# Tuning a minibinder against a clostridial peptidase C51 domain protein

The target was a peptidase C51 domain-containing protein from Clostridia, with this sequence: MCTRIKLAEIAKTEALRPFHGTLLNEESNIQPIVHLFPRWSVEKADRNWCAGFVYYCCMRAGFLFPYSPAECVSCSLAGCGGWEDFAIGDKRIEYHVGNDEKFIPESGDIVLYDRVFINLEHDHIGIVIENKTNTIIVAEGNTFNDNISRILERNKDEHIRAYIRIPNHFSYYQES

The starting design was a 72-residue minibinder: MKTKKEKLIEKLESMIERADEEAKRYLKFLLHEVKKADEEEIEFVAKSALAHKELNEDILGEFIEEMKEFLQ

Predicted complex (target, then binder):
Amino acid sequence: MCTRIKLAEIAKTEALRPFHGTLLNEESNIQPIVHLFPRWSVEKADRNWCAGFVYYCCMRAGFLFPYSPAECVSCSLAGCGGWEDFAIGDKRIEYHVGNDEKFIPESGDIVLYDRVFINLEHDHIGIVIENKTNTIIVAEGNTFNDNISRILERNKDEHIRAYIRIPNHFSYYQES
Amino acid sequence: MKTKKEKLIEKLESMIERADEEAKRYLKFLLHEVKKADEEEIEFVAKSALAHKELNEDILGEFIEEMKEFLQ
């Protein structure tokens, strides 16, 4: 049974492992994330694996969808743009703009960010662990572009582009 | 003469018949992925399934062994 609560629990555990890409004095340990995407490598993924971390956690939680669903026209789910394409394109998935006053984020929701690394749209992504009044607790891969996973507290501000909510027990091919 | 893809499909279908509901759910997902892949892409699907071994070893053990032999 896969639920957003289980996703949040897994994301918290996995972020605190921690995952890290190549560091000066340590070999990368992101292979379990990278190997979910054909033709990807640790070298190509270094400092670019935030979306891959989210996909990895979803697969660990038992959600079932391909690394590049048909809706992903910009890039696979190794990219933040792919997550947006997927959530907008598959009507079973909820997409909520960041300033939607009626939406309350929950543990296991996915948060998509604008302009947190460089001045780029949808340039970062994470998994909501806990909703608070003015902040969220988020599990992230490649936090601050430092090539390491973390749990951190982020403000609810204009940098939140959207929340993505995958329905519990989601399987992409469920009608087959 | 069966292709590598056809062999994997048959293996997955056999496993699905024997699987409990949780394993069936994941095996049916893999079956769809294998059916969609062309012959040149099967190796990438196999590598992805092997990466899931650490995540779902007790569900996928038999299929993982088949995927390892497939990549030889």

All structures and binding effects described here were computed, not measured.

The site on the target combined helical residues (H35, L36, Y56, M59 and R60) with loops, including P38, R39, the stretch from G62 to Y67, and F170, S171 and Y173. Much of this surface was nonpolar or aromatic.

The binder met it with two helices. On helix 2, R25 hydrogen-bonded to the backbone of target G62, H169 and F170, and joined Y26 against target L64. Binder F29 lay across target L64, F65, P66 and Y173. Binder H32, E33 and K36 gathered around that tyrosine, with E33 hydrogen-bonding to it and also touching target P66. On helix 3, binder F44, A51 and H52 met target P38, L36 and M59, respectively.

Each design added mutations to the reference, meaning the best binder up to that point, and was compared with it.

## S48N/K53M

Variant S48N/K53M showed a large gain in predicted affinity. On helix 3, binder S48 had only grazed target H35 and L36, whereas the longer asparagine hydrogen-bonded to the L36 backbone. Position 53 made no lasting contact as either lysine or methionine. Elsewhere, binder L55 settled against target L36, and binder R25 lost its bonds to target H169 and F170.

The new backbone bond was a plausible source of the gain, although the two mutations were not separated. Both were carried forward as the new reference.

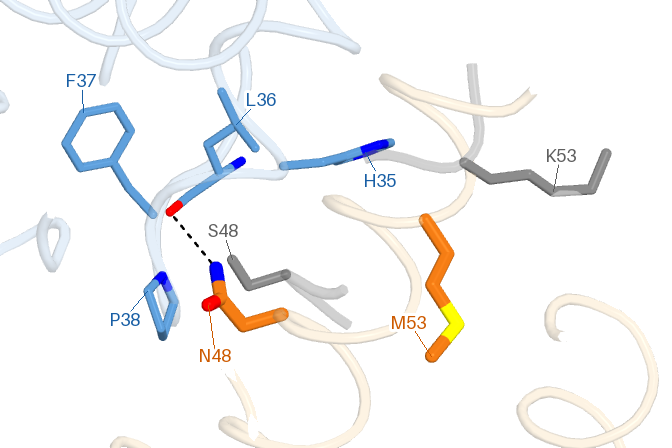
S48N/K53M near target H35, L36, F37 and P38, with old side chains in gray, new ones in orange and target residues in blue. Throughout, dashed lines are the polar contacts of just the one model drawn; the description keeps to bonds found in a majority of the models.

## Y26E

Following Y26E, the binder was predicted to bind about as strongly as before. The helix 2 tyrosine had rested on target L64, while glutamate merely brushed G62 and L64. Replacing a ring with a charge at so little cost suggested that this contact was peripheral. The reference was unchanged.

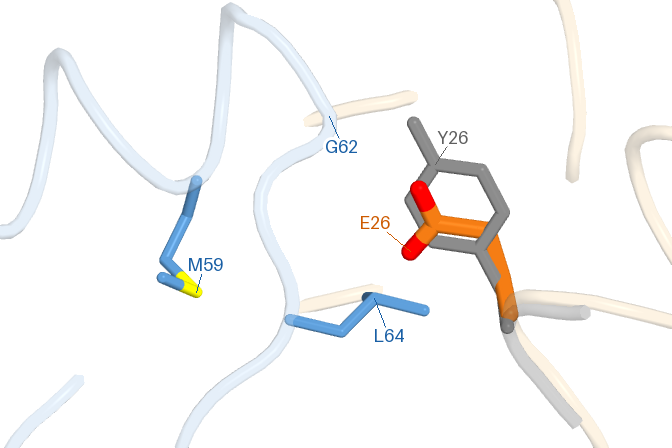
Y26E beside target M59, G62 and L64.

## F44D/H52W

When F44D/H52W went into helix 3, predicted affinity held. Aspartate kept the phenylalanine's contacts with target P38 and R39 and added a salt bridge to R39. At binder position 52, tryptophan stayed on target M59 but exchanged L36 for L64. Binder K36 also gained contact with target Y173, and binder N48 with target Y67.

Exposed salt bridges often add little because water already solvates both charges, though the two mutations might also have offset each other. Neither was kept.

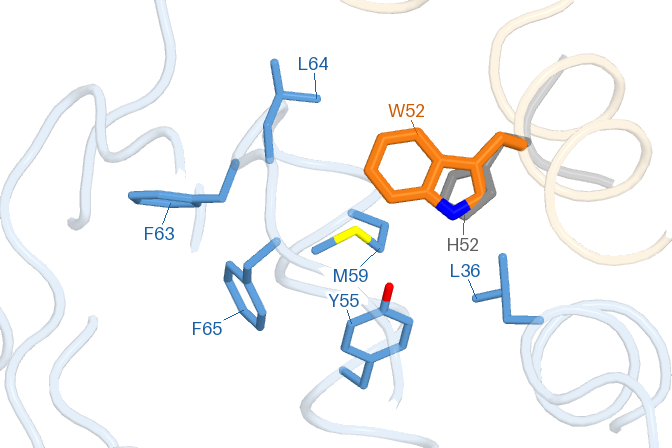
H52W among target L36, Y55, M59, F63, L64 and F65.

## F29Y/H32Y

After F29Y/H32Y, the modelled binder held the target more loosely than the reference did. Binder Y29 kept the phenylalanine's partners and added a hydrogen bond to the backbone of target F65. Binder Y32 touched target Y173, as histidine had. Binder K36 gained contact with Y173, while binder E33 lost target P66.

An extra hydrogen bond thus did not guarantee improvement, but this design could not show which tyrosine was responsible. Both were dropped.

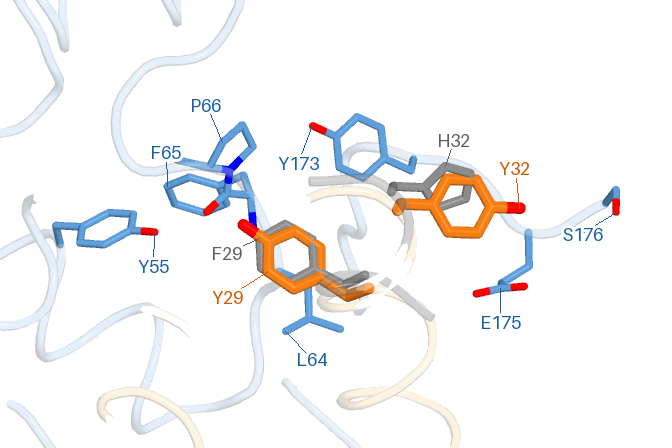
F29Y/H32Y with target Y55, L64, F65, P66, Y173, E175 and S176.

## R25L/F44V

R25L/F44V gave a binder predicted to be on par with the reference. Leucine at position 25 gave up the arginine's bond to the target G62 backbone and only skimmed L64. Valine at position 44 kept target P38 but no longer reached R39. Neither original side chain appeared essential, and the reference stood.

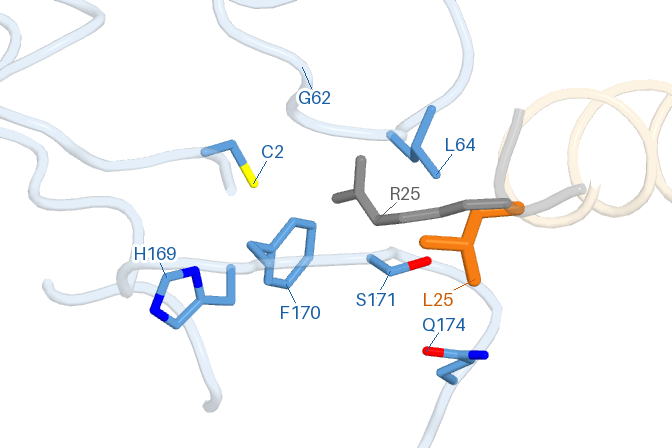
R25L near target C2, G62, L64, H169, F170, S171 and Q174.

## F29V

Variant F29V showed a large loss in predicted affinity. Valine still touched target L64 and Y173 and picked up Y67, but it lost F65 and P66. Binder E33 also reached target Y67, while binder H52 left target M59 and hydrogen-bonded to target Y55.

A small, branched side chain probably could not cover the loop surface that the broad phenyl ring had filled. The mutation was discarded.

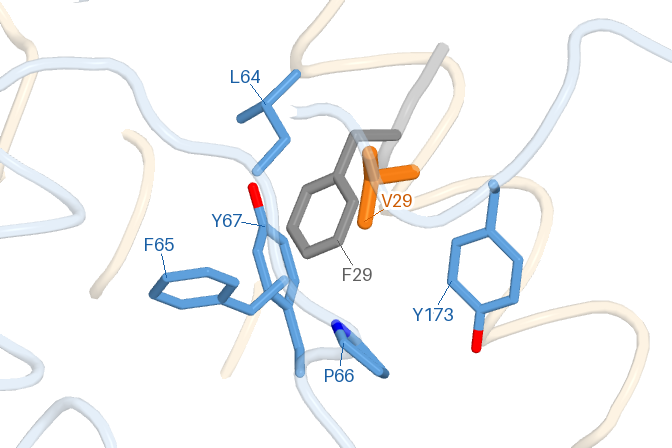
F29V facing target L64, F65, P66, Y67 and Y173.

## H52L

Following H52L, the binder was predicted to bind more strongly. Histidine had touched target L36 and M59. Leucine kept only M59, and binder N48, a helical turn away, gained contact with target Y67.

Leucine plausibly suited the nonpolar methionine better than a polar imidazole did, and it also favors helices. The kind of contact seemed to matter more than the number. H52L joined S48N/K53M in the new reference.

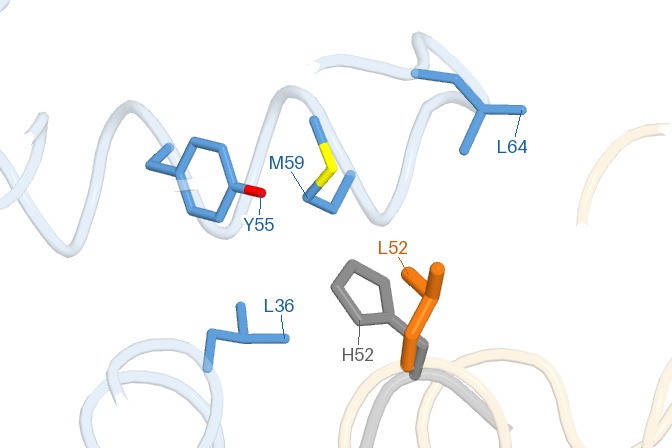
H52L beside target L36, Y55, M59 and L64.

## E33I

When E33I went into helix 2, predicted affinity fell sharply. Isoleucine still touched target Y173 but lost both the hydrogen bond to it and the contact with P66. Binder R25 regained its bond to target F170 and binder F29 reached target M59, while on helix 3, N48 lost target Y67 and A51 lost target L36.

Isoleucine branches close to the backbone and may have been the wrong shape to span P66 and Y173. It was not kept.

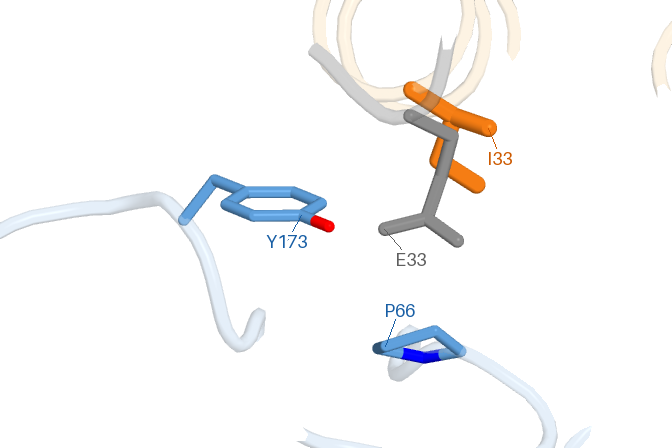
E33I next to target P66 and Y173.

## F29V/N48G

After F29V/N48G, the modelled binder held the target far more loosely than the reference did. Valine again lost target F65 and P66. Glycine lost the asparagine's bond to target L36 and its contacts with P38 and Y67, leaving a faint touch on H35. Binder L52 gained target L36, but binder E33 packed less well against target Y173 and binder L55 left target M59.

Since F29V alone had already caused a large predicted loss, the cost of N48G remained unclear. Both were dropped.

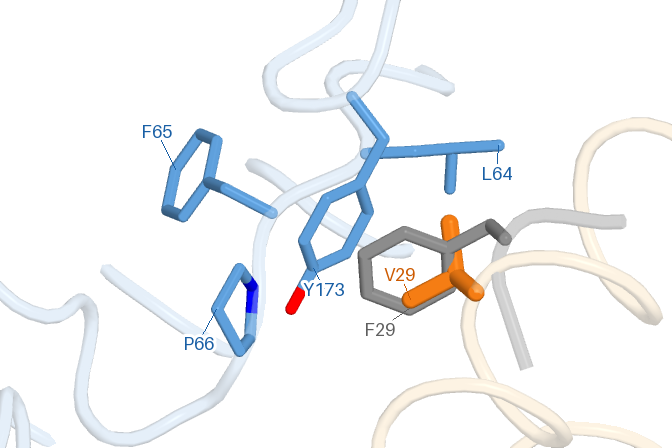
F29V with target L64, F65, P66 and Y173.

## F44S/K47N

F44S/K47N gave a binder predicted to be poorer than the reference. Serine lost target R39 and hardly reached P38, and asparagine gave up the lysine's glancing contacts with target H35 and P38. Farther along helix 3, N48 lost target P38 and Y67, and A51 lost target L36.

Both new residues favor helices only weakly, so the pair may have loosened this segment, but neither could be singled out. The reference stayed.

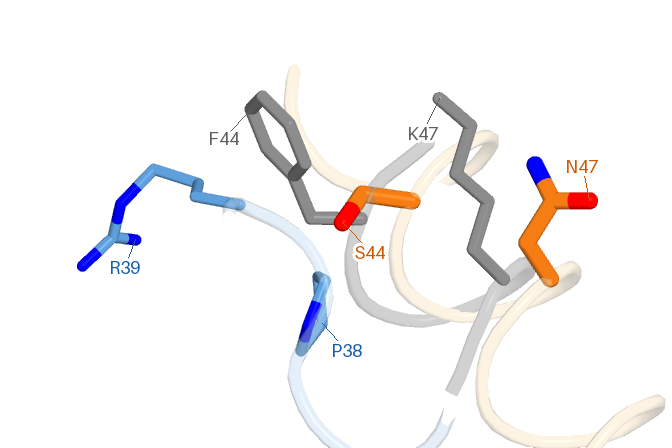
F44S/K47N near target P38 and R39.

## F29Y

Variant F29Y showed a loss in predicted affinity. As before, tyrosine kept the ring contacts and hydrogen-bonded to the target F65 backbone. Binder R25 regained its bond to target F170, but binder N48 lost target P38 and Y67, and binder A51 lost target L36.

Here the added hydroxyl alone was enough to hurt. Accommodating it may have cost hydration or nudged helix 3 out of place. Phenylalanine was retained.

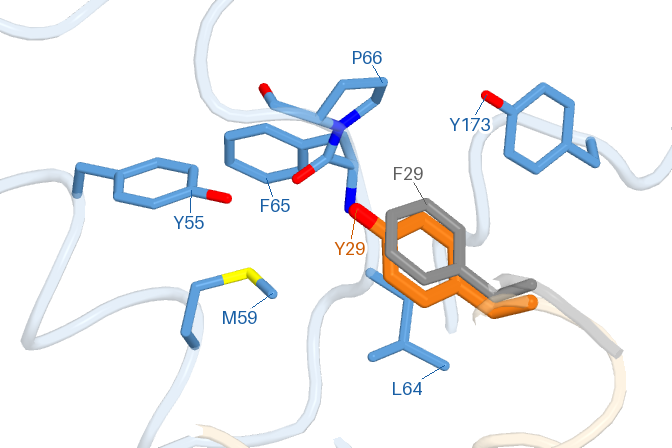
F29Y among target Y55, M59, L64, F65, P66 and Y173.

## E33P/N48E

Following E33P/N48E, the binder was predicted to bind much more weakly. Proline touched target Y173 but lost the hydrogen bond and the P66 contact. Glutamate at position 48 kept target Y67 but lost P38 and the bond to L36.

Proline tends to disrupt a helix, and a charged glutamate cannot donate a hydrogen bond as asparagine can. Either could have contributed, and neither was kept.

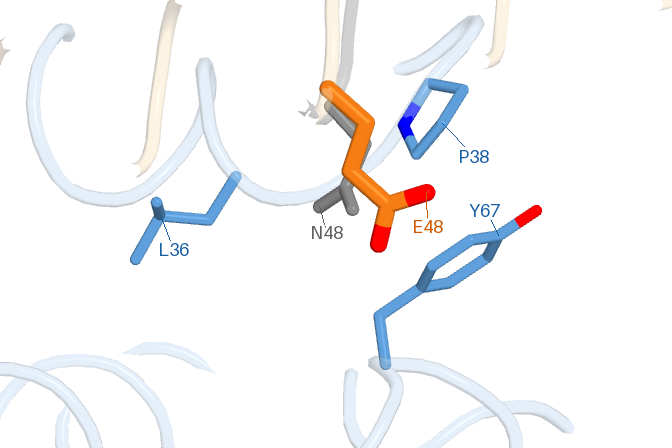
N48E beside target L36, P38 and Y67.

## H32N/F44G

When H32N/F44G went into the binder, predicted affinity held. Asparagine touched target Y173 as histidine had, while glycine lost target R39 and scarcely met P38.

The whole side chain at binder position 44 thus seemed dispensable, so losing its ring was unlikely to explain the F44S/K47N result by itself. The reference was unchanged.

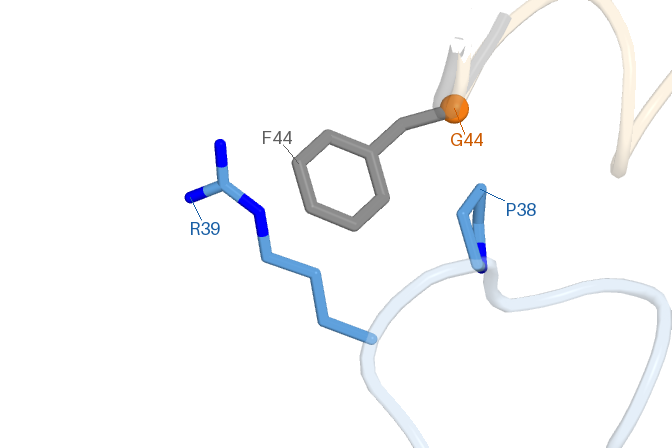
F44G near target P38 and R39.

## E33W

After E33W, the modelled binder held the target more loosely than the reference did. Tryptophan kept target P66 and Y173 and added Y67, but lacked the glutamate's hydrogen bond. Binder R25 regained its bond to target F170, while binder A51 lost target H35 and L36, and binder L55 lost target M59.

The bulky ring may have gained local contact at the expense of helix 3's fit. It was discarded.

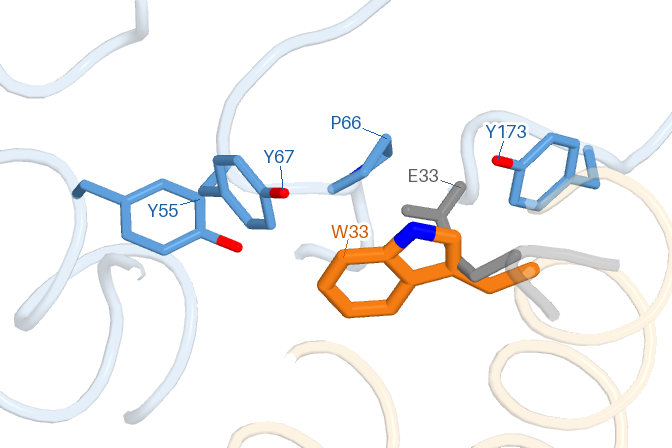
E33W with target Y55, P66, Y67 and Y173.

## R25S/L55Y

R25S/L55Y gave a binder predicted to be far poorer than the reference. Serine lost the bond to target G62 and only brushed L64. Binder L55 had nestled among target L36, Y56, M59 and R60, but tyrosine kept just M59 and R60. The whole binder shifted: Y26 met target G62, F44 traded target R39 for L36 and F37, and N48 left target P38 and Y67.

Because an earlier design had tolerated losing R25, an oversized tyrosine was the likelier cause, though it was not tested alone. Both were dropped.

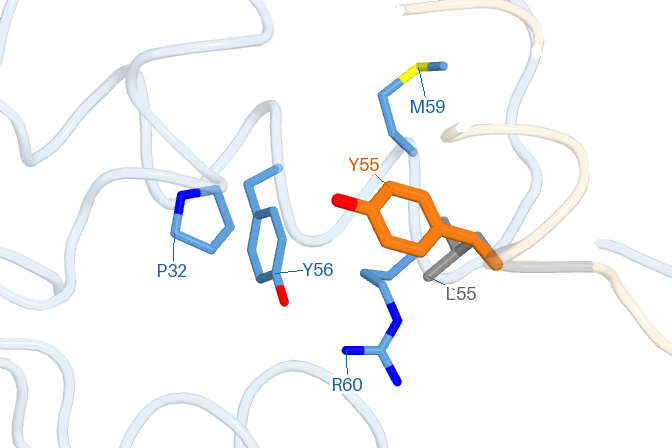
L55Y near target P32, Y56, M59 and R60, with the old binder laid onto the new pose.

## F44Y

Variant F44Y showed essentially no change in predicted affinity. Tyrosine lay against target P38 and R39 just as phenylalanine had, consistent with a tolerant position at the edge of the site. The reference stood.

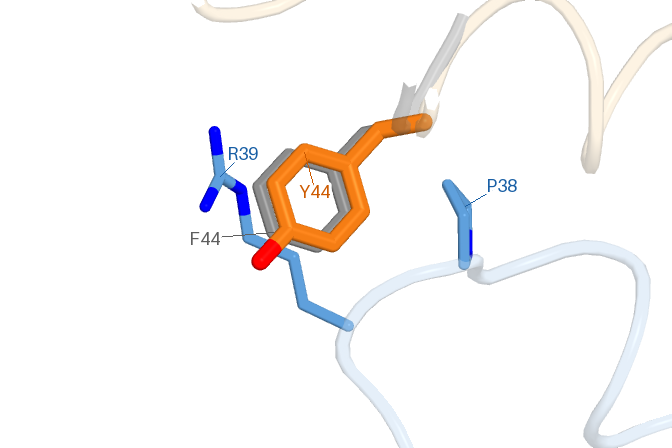
F44Y against target P38 and R39.

## E33M

Following E33M, the binder was predicted to bind about as strongly as before. Methionine kept the contacts with target P66 and Y173 without the hydrogen bond.

That bond was therefore apparently replaceable. What methionine shared with glutamate, unlike isoleucine, proline or tryptophan, was a long, slender, flexible side chain. With no predicted gain, E33 stayed.

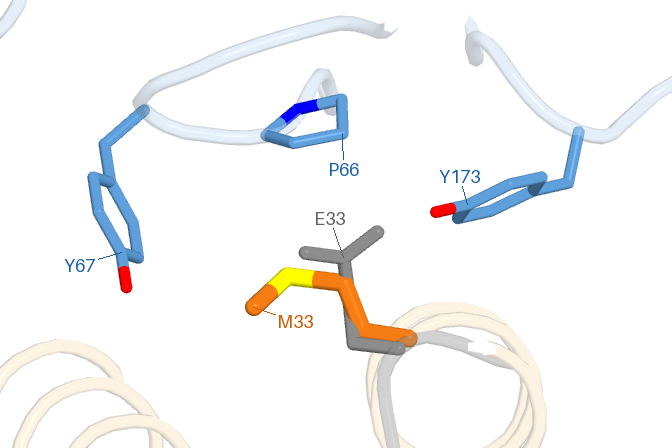
E33M beside target P66, Y67 and Y173.

## The resulting binder

The best design was S48N/H52L/K53M: MKTKKEKLIEKLESMIERADEEAKRYLKFLLHEVKKADEEEIEFVAKNALALMELNEDILGEFIEEMKEFLQ

It was predicted to bind far better than the starting design, and its interface was modelled with confidence.

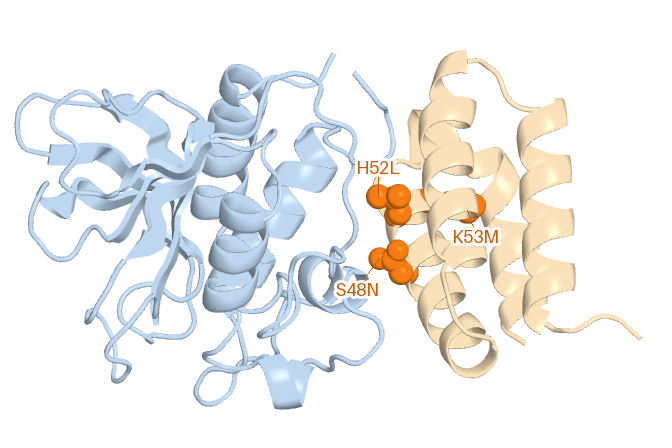
The whole final complex, with the target in pale blue, the binder in pale orange and the side chains that differ from the start as orange spheres.

## What this target wants from a binder

On binder helix 2, the predictions favored phenylalanine at position 29, covering target L64, F65, P66 and Y173. Valine and tyrosine both did worse. At binder position 33, they favored a slender side chain, glutamate or methionine, spanning target P66 and Y173.

On helix 3, they favored leucine over histidine at position 52, against target M59. The best design also had asparagine at 48, bonded to the target L36 backbone, and leucine at 55, among target L36, Y56, M59 and R60. Support for these two came only from paired mutations, and the role of binder M53 was unresolved.

Binder positions 25, 26, 32 and 44 each accepted substitutions in at least one design, without a predicted gain. The predictions argued against shrinking the ring at binder position 29, placing branched, rigid or bulky residues at 33, and probably enlarging 55. Above all, they favored keeping both helices seated, since a new hydrogen bond or larger ring on one helix could come with lost contacts on the other.